Biochemist: The starting design is a nanobody against a bacterial metallopeptidase family protein, with each chain numbered sequentially rather than by an antibody scheme.

Target: MAATDFDQLVKRALKRIPAEFREIMQRENIAVVVLDWPDPQLVEEVLGDKTDLLYGLFTGIPLPDRQTQDMELPNIIHLFRGPLEQDFPAPGELEREVAITLFHEIGHFMGMDEETLEKRGYG

Starting binder: QVQLVESGGGMVQPGGSLRLSCAASGFKFIILRMSWVRRAPGKGPEWVSTIFLLSGITSYADSVKGRFTISRDNAKNTLYLQMNSLKPEDTALYYCTAISLRRSGGKVSNRLYWGQGTQVTVSS

Co-folded model of the target and the binder:
């Protein structure tokens, strides 16, 4: 099934991420979960336009906002396969964009704004 | 105004069961994650269980796996914690928490909300 193939692609994309970011994901217990399509209401809330395509979403407490009592609470990056495959149908292109998406969402966990993420080439 | 209101706590003998509820209201954005956190007397907060609303994924602390079940009724916007085979060490104030989006100044971020808690006491 396409979902199983996409999961393998995500694993390859994670290996393309700098080791320091992979270490952050392991240390902070950040899991990656694949969904097919975001709810249009979610897209509108995140991007301000429900006709946009949402590739990923970090859910959790960003590192700068954590309190001491927030230890052990799980964090998740959701990837949306439908939008990603629609915009990046070529396999190599898809793998690169999944890696960029993961970087972007890890950046949100770290408290980076959109300008900082773009300057680092992750936007 | 955003509210998380817990209920269903009480006193129960070891081996008994309780079901906690948490009613969520007043949220302007989609709730992304809900969790139960407990604070035993003289101890700091301890994470108990989490459900991610987009994916339905649940997770449990080792100390409660197999005994507690987290669930949510989407139609009622209510979180539940079914607690079975209760032990004295489960005695605590149980809090409901939620993460939803917040948009401020063009930025979108996660915001954490807490309820007031409901007391669970397990004793002979």
């Amino acid at each position: 099934m396409a979902a199983t193939d996409f999961d393998q692609l995500v694993k390859r994309a994670l290996k393309r991420i700098p080791a320091e970011f992979r270490e952050i994901m392991q240390r902070e217990n950040i899991a990656v979960v694949v969904l097919d399509w975001p709810d249009p209401q979610l897209v509108e809330e995140v991007l301000g336009d429900k006709t946009d395509l949402l590739y990923g979403l970090f859910t959790g407490i960003p590192l700068p906002d954590r309190q001491t009592q927030d230890m052990e609470l799980p964090n998740i990056i959701h990837l949306f396969r439908g939008p990603l495959e629609q915009d990046f149908p070529a396999p190599g292109e898809l793998e690169r964009e999944v890696a960029i998406t993961l970087f972007h969402e890890i950046g949100h966990f770290m408290g980076m704004d959109e300008e900082t993420l773009e300057k680092r080439g992750y936007g | 105004q955003v509210q998380l209101v817990e209920s269903g706590g009480g006193m129960v003998q070891p081996g008994g069961s309780l079901r906690l509820s948490c009613a969520a209201s007043g949220f302007k954005f989609i709730i992304l994650r809900m969790s139960w956190v407990r604070r035993a007397p003289g101890k700091g907060p301890e994470w108990v269980s989490t459900i991610f609303l987009l994916s339905g994924i649940t997770s449990y602390a080792d100390s409660v796996k197999g005994r507690f079940t987290i669930s949510r009724d989407n139609a009622k916007n209510t979180l539940y914690l079914q607690m079975n085979s209760l032990k004295p060490e489960d005695t605590a104030l149980y809090y409901c928490t939620a993460i939803s989006l917040r948009r401020s100044g063009g930025k979108v971020s996660n915001r954490l909300y807490w309820g007031q808690g409901t007391q669970v006491t397990v004793s002979s």

How does it sit?

Structural biologist: Every structure and binding effect here is computed, not measured. CDR1 rests on target Glu45 and reaches Leu57 and Thr59. CDR2 covers target Pro74, Ile76 and His78, while CDR3 meets target Glu45 and the stretch from Phe58 to Ile61. Framework Trp47 lies against target Leu73 and Pro74.

Biochemist: That is our working design. Is the Leu32Arg, Ser55Trp variant a stronger or weaker binder?

Structural biologist: Far weaker, by prediction. Binder Leu32 sits against target Leu57 and Thr59, and binder Ser55 hydrogen-bonds to target His78. The variant cannot be placed reliably, so neither change can be singled out.

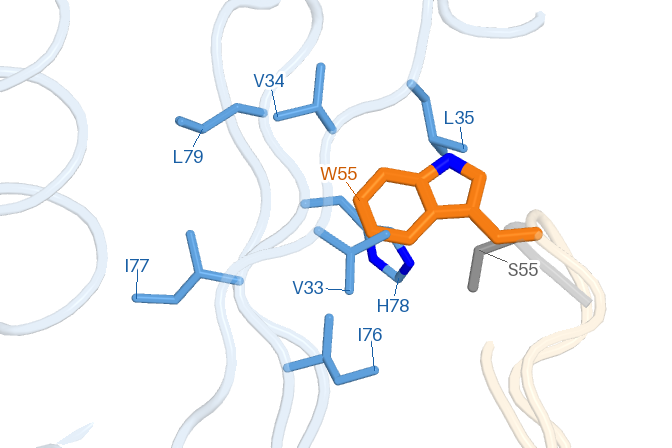
Ser55Trp laid onto the earlier pose near target Val33, Leu35 and His78, with the old side chain gray, the new orange and target residues blue. Throughout, dashed lines are the polar contacts of just the one model drawn; a bond that most other predictions lack is treated as absent in the text.

Biochemist: Does Leu32Asn improve the fit?

Structural biologist: No, predicted binding worsens. Asparagine keeps target Thr59 but loses Leu57, and binder Leu101 leaves target Glu45. A polar amide probably partners the target's leucine poorly.

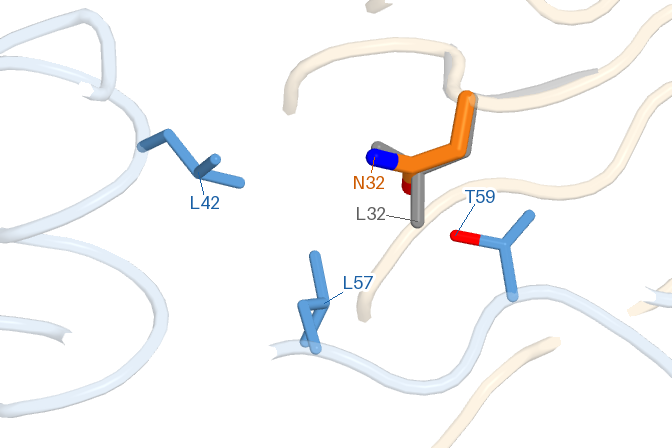
Leu32Asn beside target Leu42, Leu57 and Thr59.

Biochemist: Is binding enhanced by Leu32Tyr with Ile57Leu?

Structural biologist: No, it is predicted to fall sharply. Binder Ile57 lies on target Val33 and Ile76, so this trial alters two hydrophobic contact sites. With no dependable pose for the variant, the cause stays open.

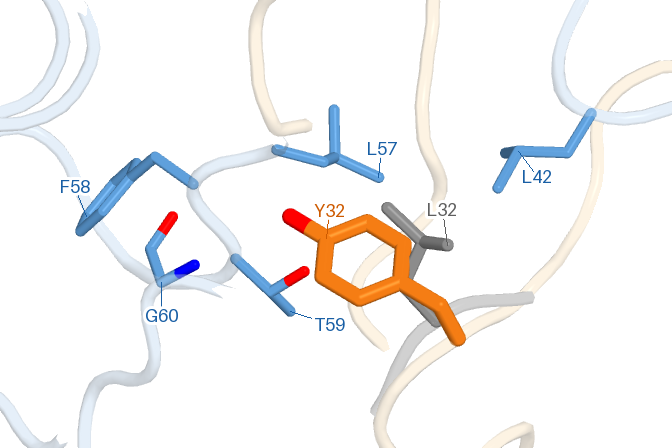
Leu32Tyr laid onto the earlier pose near target Leu42, Leu57 and Thr59.

Biochemist: Is it fair to say Ser55Thr outperforms the working design?

Structural biologist: No, it underperforms in the predictions. Threonine touches target Leu35 but gives up the His78 hydrogen bond, and binder Ile57 loses target Ile76. The added methyl may nudge the loop out of place.

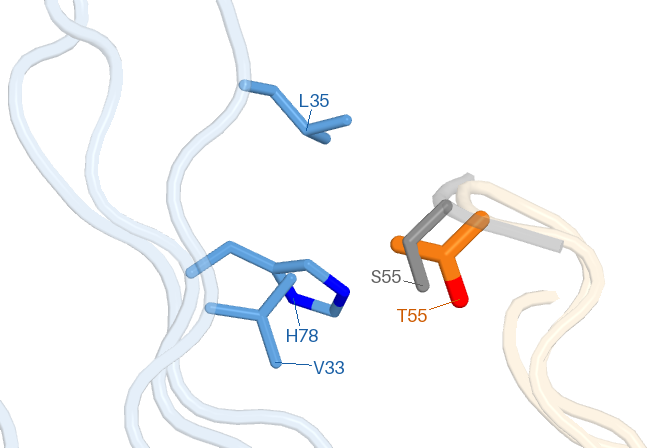
Ser55Thr near target Val33, Leu35 and His78.

Biochemist: Could Lys28Thr with Ile30Ser weaken the interaction?

Structural biologist: Unlikely; the pair is expected to strengthen it, and joins the working design. Binder residue 30 trades packing against target Gln41, Leu42 and Glu45 for a further hydrogen bond to Glu45, keeping the one from its backbone. Binder residue 28 only grazes that glutamate either way. A hydroxyl suits a carboxylate, though the trial doesn't separate the changes.

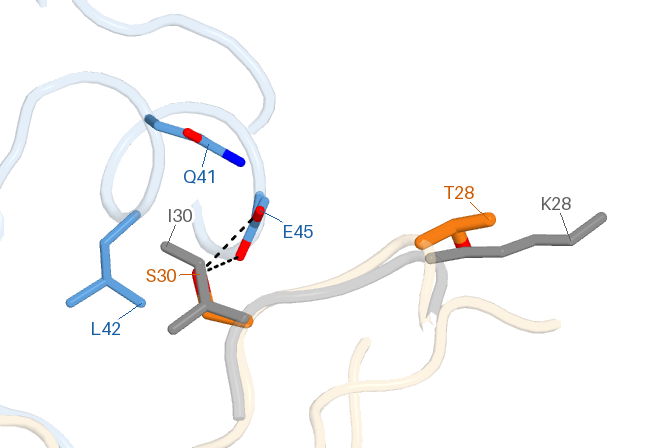
Ile30Ser and Lys28Thr beside target Gln41, Leu42 and Glu45.

Biochemist: Suppose Ser55Arg and Arg103His were present. How would the binder fare?

Structural biologist: Much more poorly, as modelled. The original residues hydrogen-bond to target His78 and the Glu45 backbone, respectively. Both bonds may be at risk, but the variant's placement is too uncertain to tell.

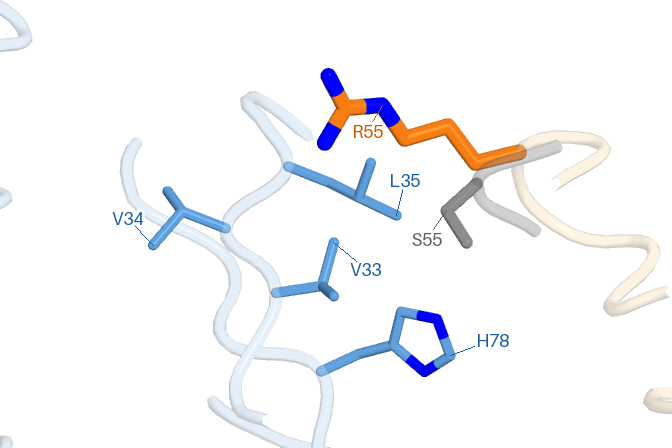
Ser55Arg near target Val33, Leu35 and His78.

Biochemist: Is the Arg33Lys variant stronger or weaker?

Structural biologist: Neither; it is predicted to be about on par, so arginine stays. In the working design, arginine only brushes the target around Leu73 and Pro74. Lysine hydrogen-bonds to target Asn75 and the Pro74 backbone, but binder Phe52 loses target His78, perhaps offsetting that gain.

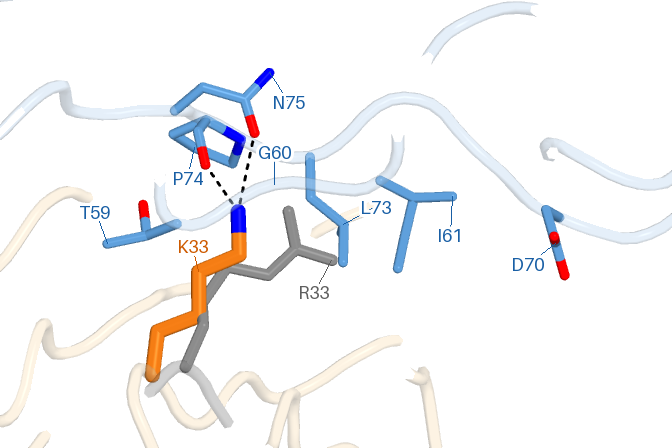
Arg33Lys near target Leu73, Pro74 and Asn75.

Biochemist: Do Ile99Tyr and Asn110Ser improve complementarity?

Structural biologist: No, computed binding worsens. Isoleucine covers target Gly60 and Ile61; tyrosine shifts to Ile61 and Pro62 and hydrogen-bonds to Asp65. Serine lacks asparagine's bonds to the target backbone at Phe58 and Gly60. It may be too short, although either change could be responsible.

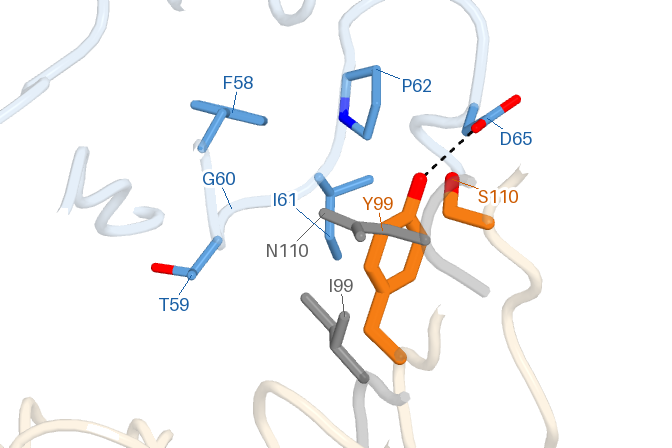
Ile99Tyr and Asn110Ser near target Phe58, Gly60, Ile61, Pro62 and Asp65.

Biochemist: Do Leu54Phe and Ser59Val enhance binding?

Structural biologist: No, it is greatly diminished in the predictions. Phenylalanine keeps leucine's contact with target Leu42 but loses His78, while valine settles against target Pro74, which serine only skims. The rigid ring may fit badly, but these modest shifts don't fully explain the drop.

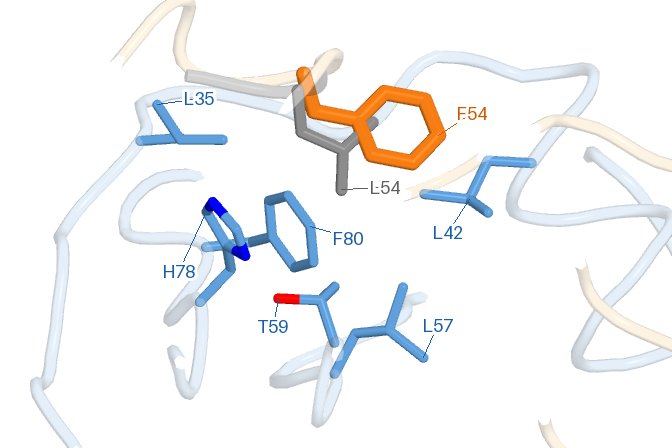
Leu54Phe among target Leu35, Leu42, His78 and Phe80.

Biochemist: Would you say Asn110Gln outperforms the working design?

Structural biologist: Yes, it is predicted to, and it is carried forward. Glutamine keeps the hydrogen bonds to the target backbone at Phe58 and Gly60, and binder Arg33 gains contact with target Leu73. The longer side chain may present the same amide with less strain.

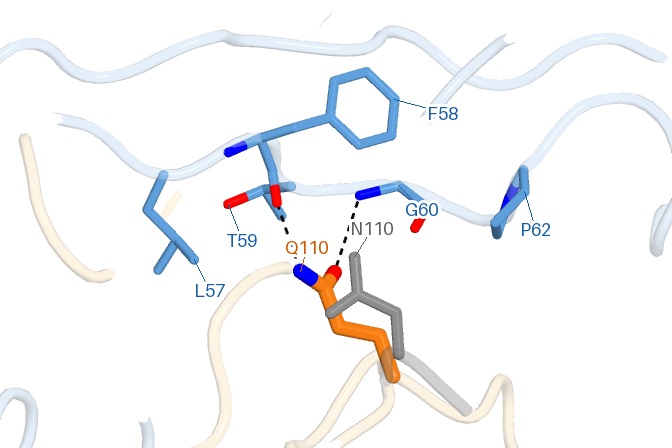
Asn110Gln beside target Phe58, Thr59 and Gly60.

Biochemist: Could Phe29Arg with Arg111Val weaken binding?

Structural biologist: Unlikely; it is expected to stay similar, and the working design stands. Either residue at binder position 29 rests against target Glu45, and valine loses only a glancing touch on target Ile61. Binder Arg103 gains a hydrogen bond to the backbone of target Val46, and binder Val108 leans on that residue, without evident benefit.

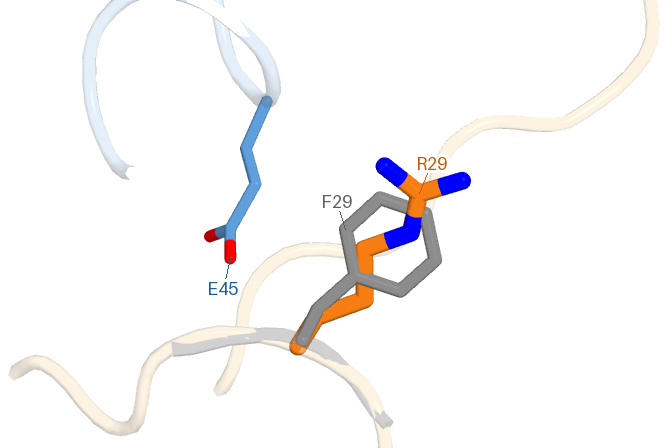
Phe29Arg beside target Glu45.

Biochemist: Suppose the binder carried Phe52Val. Would it be poorer or better?

Structural biologist: Far poorer, by prediction. The ring spans target Thr59, Pro74, Asn75 and Ile76, and the variant finds no convincing pose. Valine is probably too small to bridge that surface.

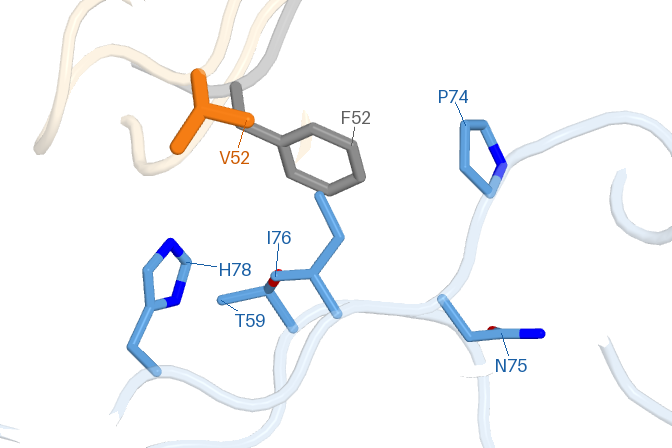
Phe52Val near target Thr59, Pro74, Asn75 and Ile76.

Biochemist: Do Ile57Val and Arg102Val make a stronger or weaker binder?

Structural biologist: Stronger, as modelled, and both enter the working design. Binder Val57 keeps target Val33 and Ile76, and binder Ser55 gains target Leu35. Binder residue 102 has no lasting target contact before or after. Trimming residue 57 might let CDR2 settle closer, but removing the charge could also matter.

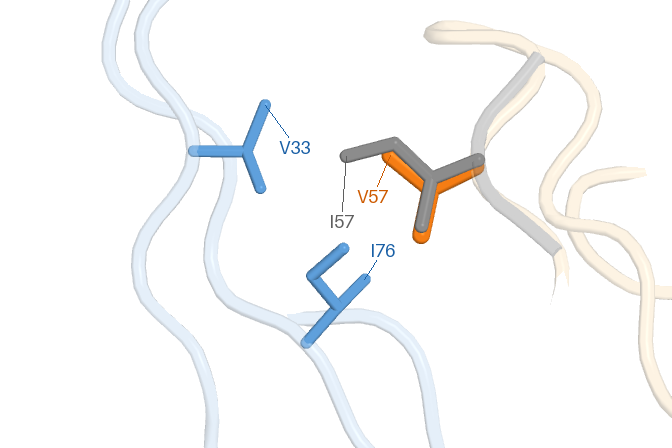
Ile57Val beside target Val33 and Ile76.

Biochemist: Does Leu32Tyr alone improve the fit?

Structural biologist: No, predicted binding is far worse. Tyrosine leaves target Leu57 and Thr59 to touch Leu42 and hydrogen-bond to Glu45. It seems too large for leucine's niche and, like asparagine, forfeits target Leu57.

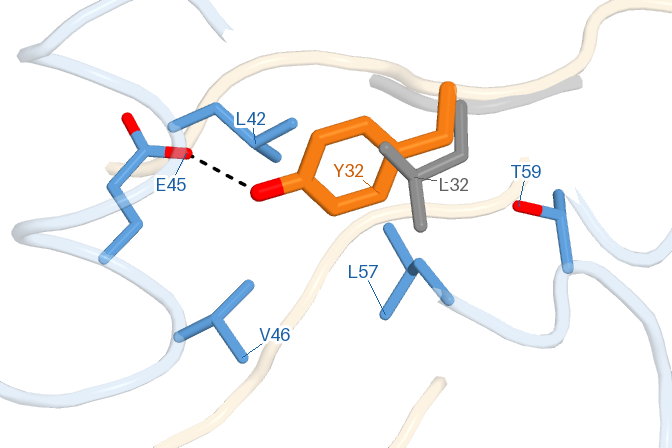
Leu32Tyr among target Leu42, Glu45, Leu57 and Thr59.

Biochemist: Is binding enhanced by Phe29His with Ser55Tyr?

Structural biologist: No, it is computed to drop steeply. Binder Phe29 rests on target Glu45, and binder Ser55 nestles against target Leu35 and His78; the variant's contacts cannot be trusted. Every larger residue tried at 55 accompanies a loss, suggesting tight space, though only threonine is tried alone.

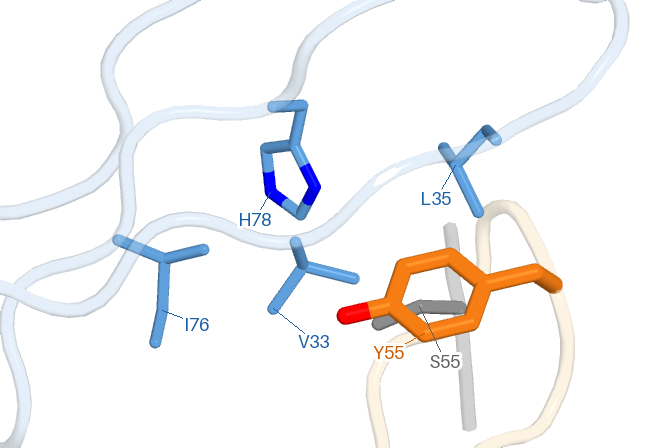
Ser55Tyr near target Val33, Leu35, Ile76 and His78.

Biochemist: Which design is best overall?

Structural biologist: The one with Lys28Thr, Ile30Ser, Ile57Val, Arg102Val and Asn110Gln. It is predicted to bind far better than the start, with a confidently modelled interface.

Final binder: QVQLVESGGGMVQPGGSLRLSCAASGFTFSILRMSWVRRAPGKGPEWVSTIFLLSGVTSYADSVKGRFTISRDNAKNTLYLQMNSLKPEDTALYYCTAISLVRSGGKVSQRLYWGQGTQVTVSS

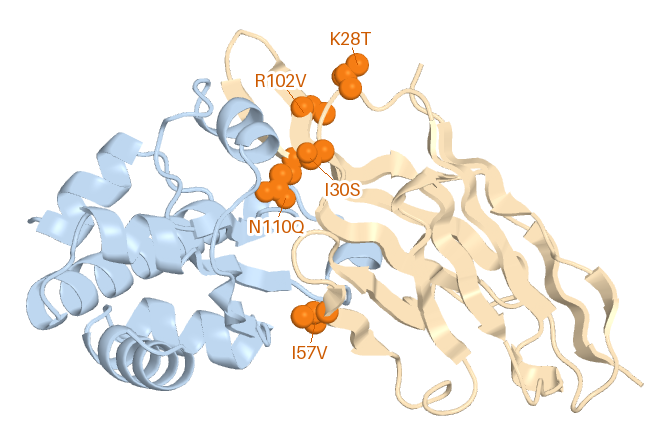
The final complex, with the target pale blue, the binder pale orange and side chains that differ from the start as orange spheres.

Biochemist: So what does this target want from a binder?

Structural biologist: The predictions favor closely sized hydrophobic side chains: leucine at binder position 32 against target Leu57 and Thr59, and phenylalanine at 52 across target Pro74 to Ile76. They also favor well-placed polar groups: serine at 55 for target His78, and glutamine at 110 for the target backbone at Phe58 and Gly60.

Paired changes give less certain support to serine at 30 facing target Glu45, leucine at 54, valine at 57 and isoleucine at 99. Binder positions 29 and 33 tolerate arginine and lysine, respectively.

The predictions disfavor polar or bulky residues at 32, shrinking 52 and enlarging 55. A new hydrogen bond is no assurance of better predicted binding when existing contacts are lost with it.